Our target was NCTC12872_00483, a YcgL domain-containing protein from Gammaproteobacteria, and the sequence used may be just one domain of it. The site ran from a polar, partly acidic helix, across hydrophobic strand residues, to a proline-rich loop and a leucine-rich helix at the end of the chain.

This was the target sequence: MICAIYRSSKKEGMYLYIEKKEDFSSLPEELLNSFGKPQFAMLFNLKGEKQLRIASNDEVLNTIKQQGFYLQVPPLPENLLNSLK

And this was the starting design, a minibinder of 69 residues: MSERARRLRVEAYRKKVQFYMAGMSLEEEMENPQGEGVLREKKERFKRTYREKMEAKRRFMEEMRREAQ

Predicted starting complex, target first:
């Protein structure tokens, strides 16, 4: 599978992986609103030799197959995470 | 990796996203408070989604250990 990767216009560090370029029909509306206008970054071969750094290619591939997209989220702020302690 | 392990991994991923969204919602409320009741509800949702994320990850890791034996 070759996926299309988009950068979020609203949230730095948030990336969207979908199978078909420009096909956002599988995304929940709330998620797309939070993501903002998608900014195309690249095509990536999930079955190729290059590996993603953020997750295994297999994880991303299977998630796209099961729900139609993969959303990479950045870390939450430390002050917020500390409130869970 | 089995099909069961792959399903558990996707579920853990879904809970991670839900936790992130609850965290963002809580952060927005802290910056522009709408009231103590709303803040309390968002704190509880943040804590709940954190627990659900940890449980889903635990289930995935248990399945991976079982498959490694």
């Amino acid at each position: 599978m070759i996926c299309a990767i988009y950068r979020s216009s609203k949230k730095e560090g948030m990336y969207l992986y979908i199978e078909k370029k420009e096909d956002f029909s599988s995304l929940p509306e709330e998620l797309l609103n939070s993501f903002g206008k998608p900014q195309f970054a690249m095509l990536f071969n999930l079955k190729g030799e290059k590996q993603l750094r953020i997750a295994s290619n297999d994880e991303v591939l299977n998630t796209i197959k099961q729900q139609g997209f993969y959303l990479q989220v950045p870390p939450l702020p430390e002050n917020l995470l500390n409130s869970l302690k | 990796m089995s099909e069961r392990a792959r399903r558990l991994r996707v579920e853990a991923y879904r809970k991670k996203v839900q936790f992130y969204m609850a965290g963002m919602s809580l952060e927005e409320e802290m910056e522009n408070p709408q009231g103590e009741g709303v803040l309390r509800e968002k704190k509880e949702r943040f804590k709940r989604t954190y627990r659900e994320k940890m449980e889903a990850k635990r289930r995935f890791m248990e399945e991976m250990r079982r498959e490694a034996q």

Nobody measured binding here; every structure and outcome came from a computational prediction.

At the start, the binder's first helix made most of the contacts. Its Arg6 and Arg9 formed salt bridges with target Asp58, its Tyr13 hydrogen-bonded to the backbone of target Leu71, and its Phe19 and Tyr20 lay against hydrophobic surface. From the second helix, Phe46 and Tyr50 reached the target's terminal leucines. A script chose the substitutions, always in the binder, and each step was built on and compared with the best design so far, the incumbent.

The first step, Val10Ala/Tyr20Phe, ranked better. Shortening position 10 gave up a contact with target Gln66. Phe20 kept the tyrosine's contacts with target Met14, Val73, Pro74 and Leu76 and added Lys11, which also formed a salt bridge with binder Glu27. A ring without a hydroxyl may have suited this greasy patch, though the two substitutions were not separated. Both were carried forward.

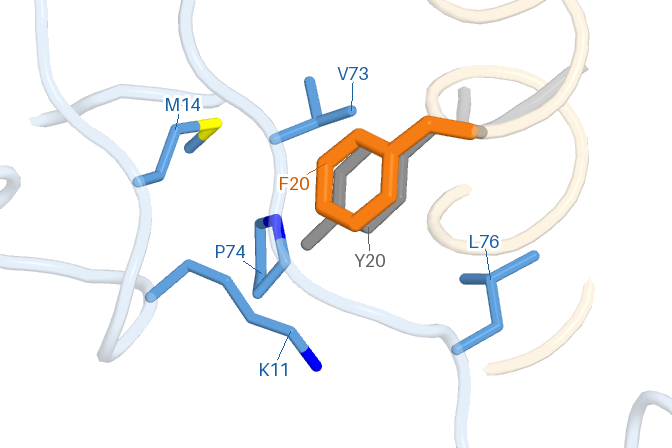
Tyr20Phe is shown with target Lys11, Met14, Val73, Pro74 and Leu76, the old side chain gray, the new one orange and the target's residues blue. Only one of the repeated predictions is pictured each time, with dashes for its possible hydrogen bonds; the description keeps to bonds found in a majority of the models.

Met24Arg/Glu27Ile was predicted to weaken binding. Ile27 found target Pro77 and Leu80 but gave up the salt bridge to target Lys11, while position 24 left target Ser34 and brought a positive charge near that same lysine. Trading attraction for repulsion probably outweighed the new hydrophobic contacts.

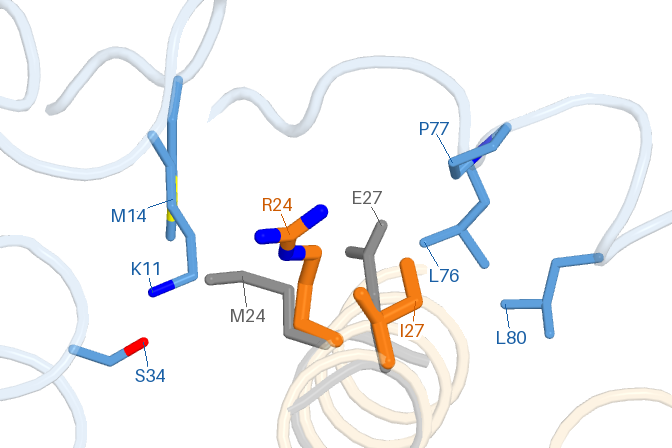
Met24Arg/Glu27Ile is shown with target Lys11, Ser34, Leu76, Pro77 and Leu80.

Next came Arg9Gln/Tyr13His/Lys47Arg, which ranked far better. Gln9 stayed against target Glu59, exchanging the arginine's bonds to target Ser56 and Asp58 for a hydrogen bond to Asn62, which binder Arg6 now engaged too. His13 preserved the tyrosine's contacts with target Thr63 and Tyr70 and its hydrogen bond to the Leu71 backbone, and also nestled against that leucine. Arg47 moved from target Leu84 to bond with the backbone of Ser83. Smaller polar side chains may have let the first helix settle more snugly, but no single substitution could take the credit. This became the incumbent.

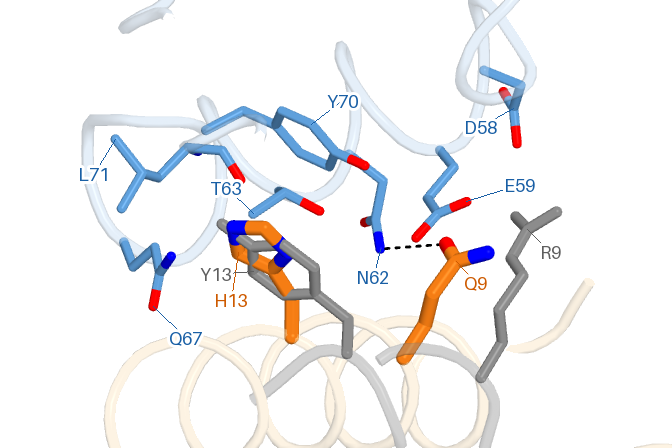
Arg9Gln/Tyr13His is shown with target Asp58, Glu59, Asn62, Thr63, Tyr70 and Leu71.

With Leu26Pro/Tyr50Leu, predicted binding was greatly reduced. Leu26 had only grazed target Leu80, and Tyr50 had rested on target Leu84. The variant could not be placed reliably, so there were no new contacts to read. Proline may have disrupted the first helix, and losing the aromatic ring may also have mattered.

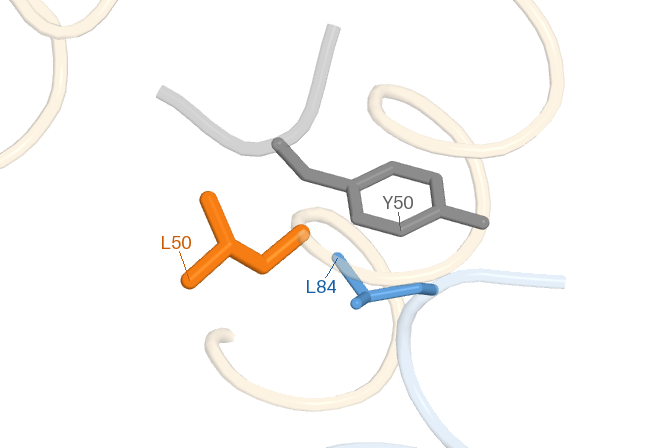
Tyr50Leu is shown beside target Leu84, with the variant laid onto the incumbent's pose.

Arg7Thr/Gly23Leu/Arg45Lys ranked far worse. Position 7 remained marginal, Leu23 gained contact with target Leu76 and Leu80, and Lys45 failed to keep the arginine's salt bridge to target Glu30. Binder Phe19 also came away from target Leu81 and Leu84. Added bulk where a glycine had been, the missing bridge, or both could have been responsible.

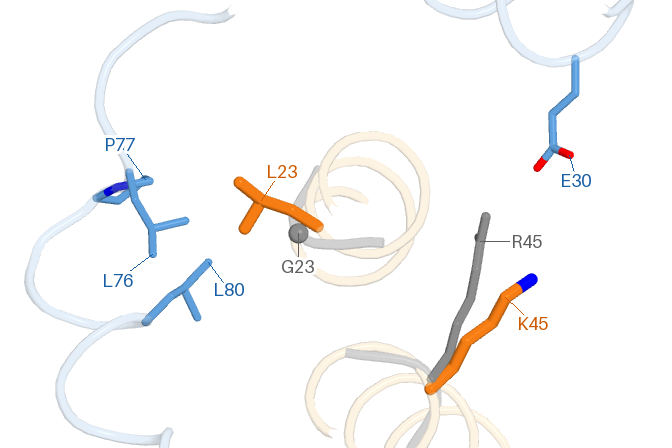
Gly23Leu/Arg45Lys is shown with target Glu30, Leu76, Pro77 and Leu80.

Phe20Met/Phe46Lys/Tyr50Phe was expected to reduce affinity sharply. No trustworthy arrangement of the complex emerged, but consider what had been removed: Phe20 had covered the patch around target Val73, and Phe46 had met target Leu76, Leu80 and Leu84. Burying a charge among leucines is costly, which made Lys46 a plausible suspect.

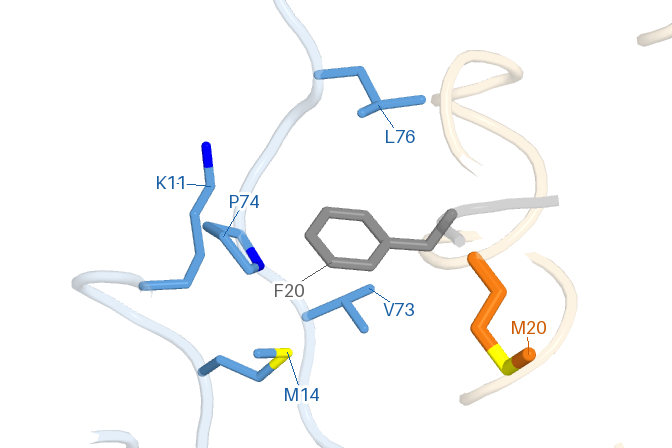
Phe20Met is laid onto the incumbent's pose, with target Lys11, Met14, Val73, Pro74 and Leu76.

The following step, Arg6Thr/Arg47Tyr, ranked worse. Thr6 still touched target Asn62 but lost the hydrogen bond there and the salt bridge to Asp58, and binder Gln9 lost its own bond to that asparagine. Tyr47 exchanged the bond to target Ser83 for contact with Leu84. The thinner polar network seemed the likely cost.

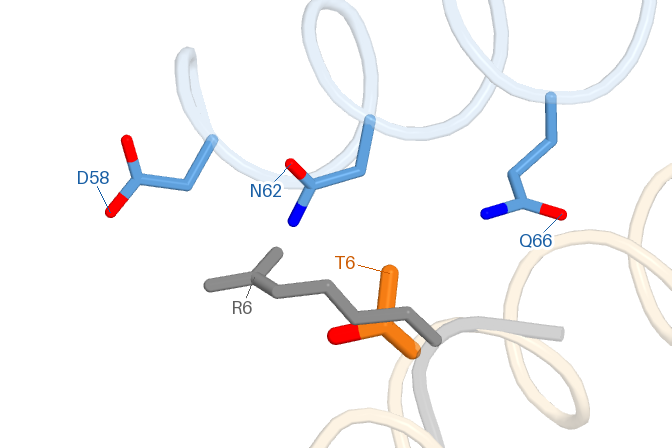
Arg6Thr is shown with target Asp58, Asn62 and Gln66.

Predicted binding fell steeply with Gln9His/Phe46Trp. His9 stayed beside target Glu59 without bonding to Asn62, and binder Arg6 lost its salt bridge. Trp46 kept target Leu80 and Leu84 but no longer reached Leu76, so the bigger ring bought no wider coverage. Either end of the interface could have accounted for the drop.

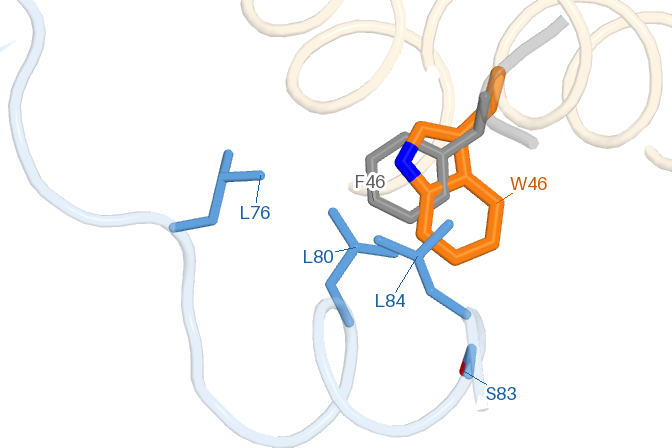
Phe46Trp is shown with target Leu76, Leu80, Ser83 and Leu84.

His13Glu/Met21Thr was predicted to weaken binding substantially. Glu13 lost the hydrogen bond to target Leu71 and put a negative charge near Glu59. Met21 had spanned target Glu30, Leu31 and Ser34, whereas the shorter threonine reached only Glu30. Repulsion and poorer packing probably both contributed.

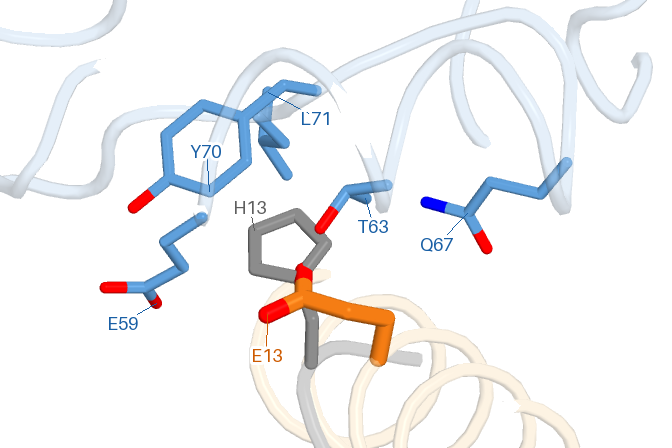
His13Glu is shown with target Glu59, Thr63, Tyr70 and Leu71.

Ala10Val/Phe20Tyr left predicted binding essentially unchanged. Val10 spread from target Gln66 to Asn62 and Gln67, while Tyr20 held the hydrophobic patch but lost target Lys11. Notice that this reversed the first step, whose advantage apparently depended on the surrounding sequence. The incumbent kept Ala10 and Phe20.

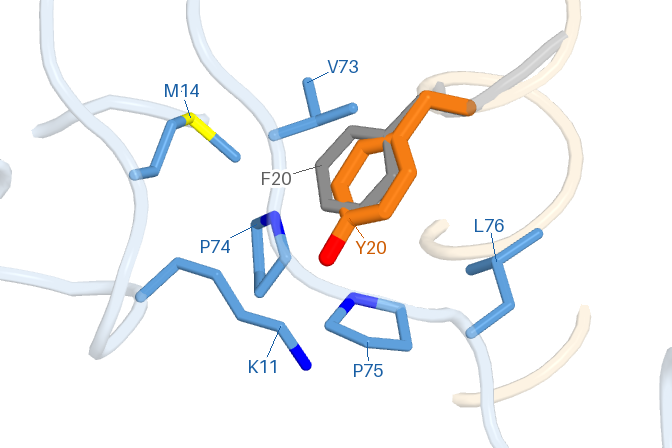
Phe20Tyr is shown with target Lys11, Met14, Val73, Pro74 and Leu76.

Then came Gln9Glu/His13Leu, and it ranked far worse. Glu9 lost the bond to target Asn62 and faced the like charge of Glu59. Leu13 could lie against target Thr63 and Tyr70, but its side chain had no way to hydrogen-bond to Leu71. The salt bridges from binder Arg6 and Glu27 vanished too, suggesting a wider loss of polar fit.

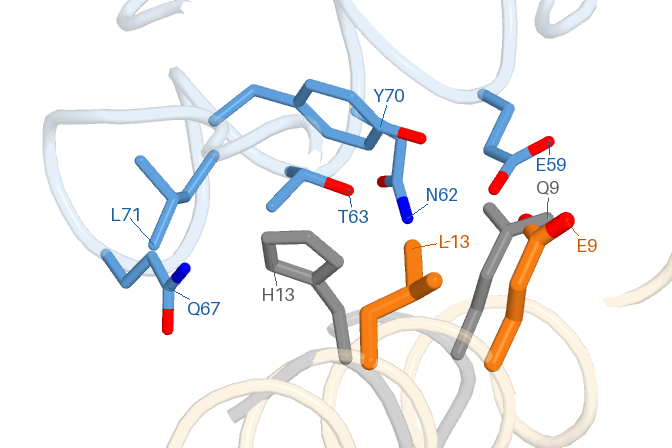
Gln9Glu/His13Leu is shown with target Glu59, Asn62, Thr63, Tyr70 and Leu71.

For Arg7Thr/Phe46Ser, expected affinity was much reduced. Arg7 had merely brushed target Gln66, while Phe46 had sat among the target's leucines. The variant's placement was too uncertain to interpret, but a small polar serine would presumably have left that hydrophobic surface uncovered.

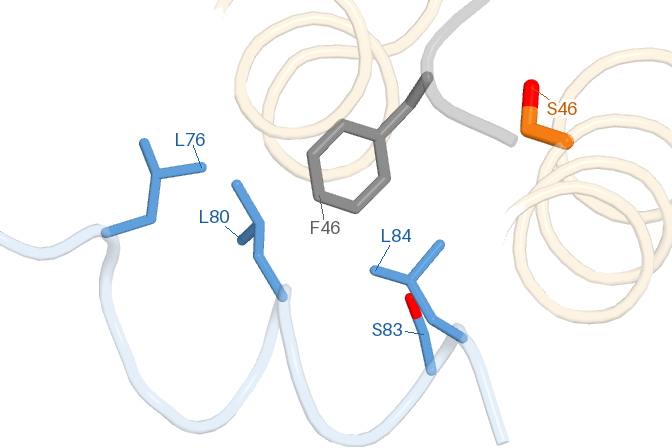
Phe46Ser is laid onto the incumbent's pose, with target Leu76, Leu80, Ser83 and Leu84.

Glu27Arg/Arg47Met ranked worse. Arg27 stayed against target Pro77, but reversing the charge removed the salt bridge to Lys11, and binder Phe20 lost touch with that lysine as well. Met47 traded the bond to target Ser83 for contact with Leu84. Together with the earlier isoleucine variant, this suggested that the negative charge at position 27 was useful.

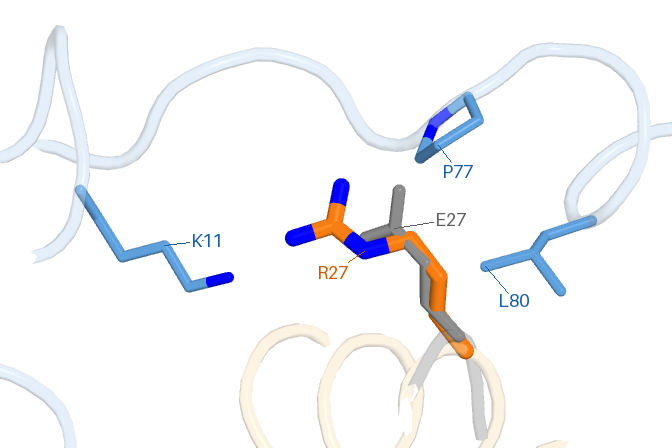
Glu27Arg is shown with target Lys11, Pro77 and Leu80.

His13Val/Arg45Ala was expected to reduce affinity. Val13 touched target Glu59, Thr63 and Tyr70 without the bond to Leu71, and Ala45 could not pair with target Glu30. Binder Glu27 also lost its salt bridge. All three replacements of His13 had thus dropped the backbone bond and ranked lower, though always alongside another substitution.

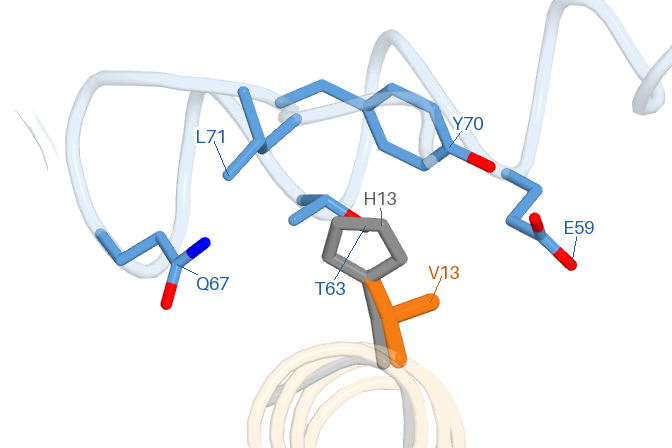
His13Val is shown with target Glu59, Thr63, Tyr70 and Leu71.

Gly23Ala/Arg47Met ranked about level with the incumbent and was not kept. Ala23 met target Leu76, and Met47 again swapped target Ser83 for Leu84. That tolerance pointed to Glu27Arg as the likelier problem two steps earlier. Binder Phe19 lost the same leucine contacts as in the Gly23Leu variant, so those losses alone hardly explained that variant's large drop.

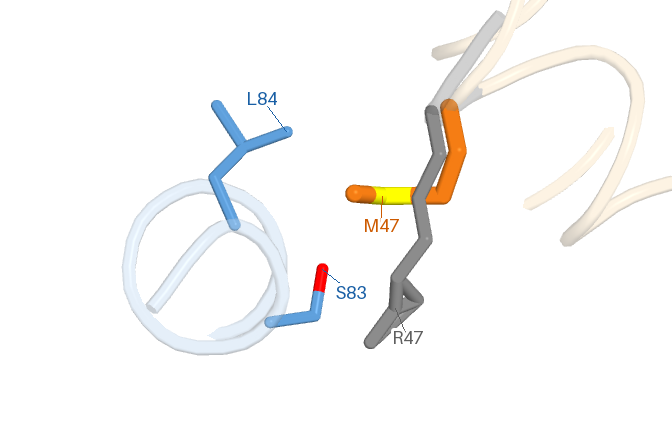
Arg47Met is shown with target Ser83 and Leu84.

With Met24Leu/Lys57Glu, predicted binding was about the same, and the incumbent stayed. Leucine leaned on target Lys11 as methionine had, one hydrophobic side chain standing in for another. Position 57 made no lasting contact with the target before or after, which probably explained why its charge could be reversed.

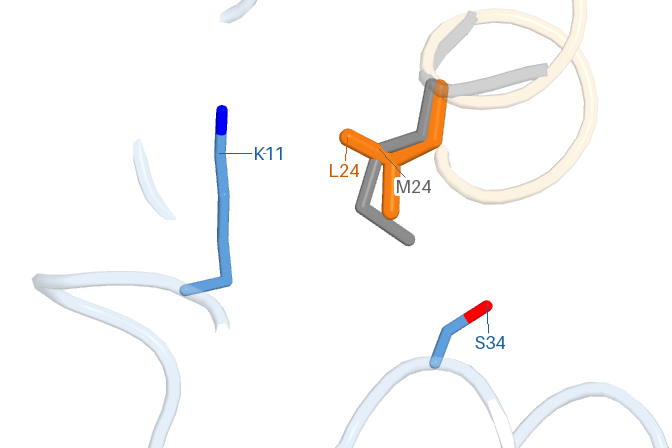
Met24Leu is shown with target Lys11 and Ser34.

Arg7Leu/Arg47Gln made no appreciable difference to the ranking and was set aside. Leu7 skimmed target Gln66 much as arginine had. Gln47 gave up the bond to target Ser83 and sat at the very edge of contact, implying that this bond contributed little.

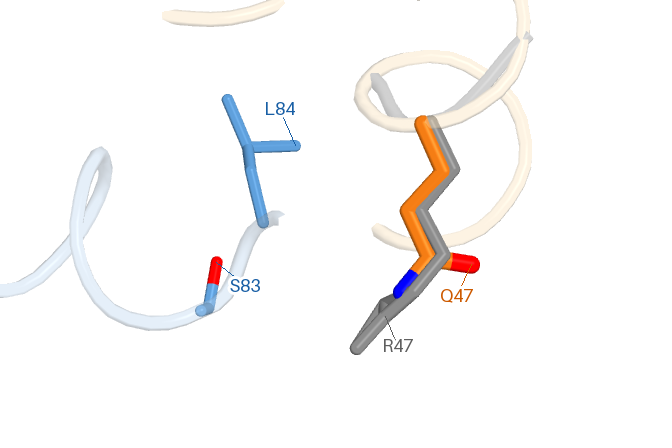
Arg47Gln is shown with target Ser83 and Leu84.

Arg6Pro/Val17Tyr was predicted to weaken binding. Tyr17 extended the valine's contact with target Leu71 to Leu31 and Phe69. Pro6, however, lost the salt bridge to target Asp58 and the hydrogen bond to Asn62, and binder Glu27 came away from target Lys11 and Pro77. The extra aromatic contact apparently did not compensate, and may itself have shifted the helix.

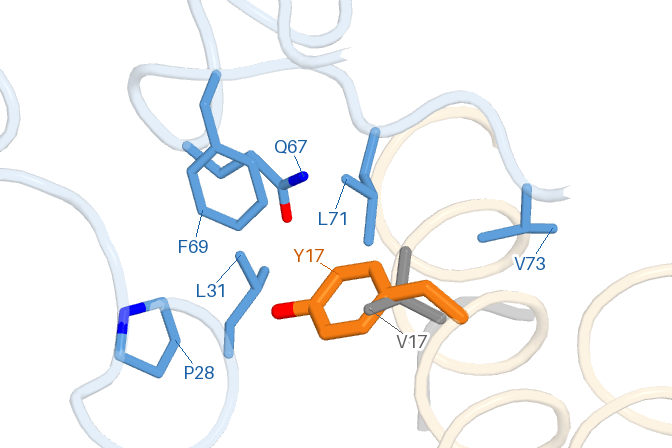
Val17Tyr is shown with target Pro28, Leu31, Phe69, Leu71 and Val73.

So the best design was the one from the third step, carrying Arg9Gln/Val10Ala/Tyr13His/Tyr20Phe/Lys47Arg. It ranked far better than the start, and its interface was predicted with confidence.

This was its sequence: MSERARRLQAEAHRKKVQFFMAGMSLEEEMENPQGEGVLREKKERFRRTYREKMEAKRRFMEEMRREAQ

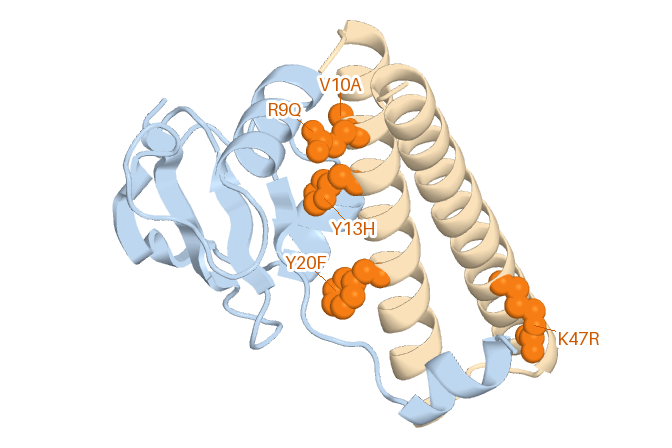
The whole final complex is shown with the target pale blue, the binder pale orange and the side chains that differ from the start as orange spheres.

What, then, did this target want from a binder? Since substitutions always came in groups, the answer for each position was an inference. Along the target's polar helix, the predictions favored arginine at binder position 6 to pair with target Asp58, and neutral glutamine at 9 to bond with target Asn62. At 13 they favored histidine, a compact ring able to hydrogen-bond to the backbone of target Leu71.

Over the hydrophobic surface, they favored aromatic residues: phenylalanine or tyrosine at binder position 20, and phenylalanine at 46 among the target's leucines, with binder Phe19 and Tyr50 alongside. Around the rim, the best-ranked design paired its Glu27 with target Lys11 and its Arg45 with target Glu30, and laid its Met21 against target Leu31. Binder positions 7, 10, 47 and 57 allowed some freedom, as did 23 when small and 24 when hydrophobic.

The predictions argued against acidic residues at binder positions 9 and 13 near target Glu59, positive charges at 24 and 27 near target Lys11, prolines in the first helix, and a charged, small polar or oversized residue at 46. Added hydrophobic contact did not rescue the variants that gave up those salt bridges.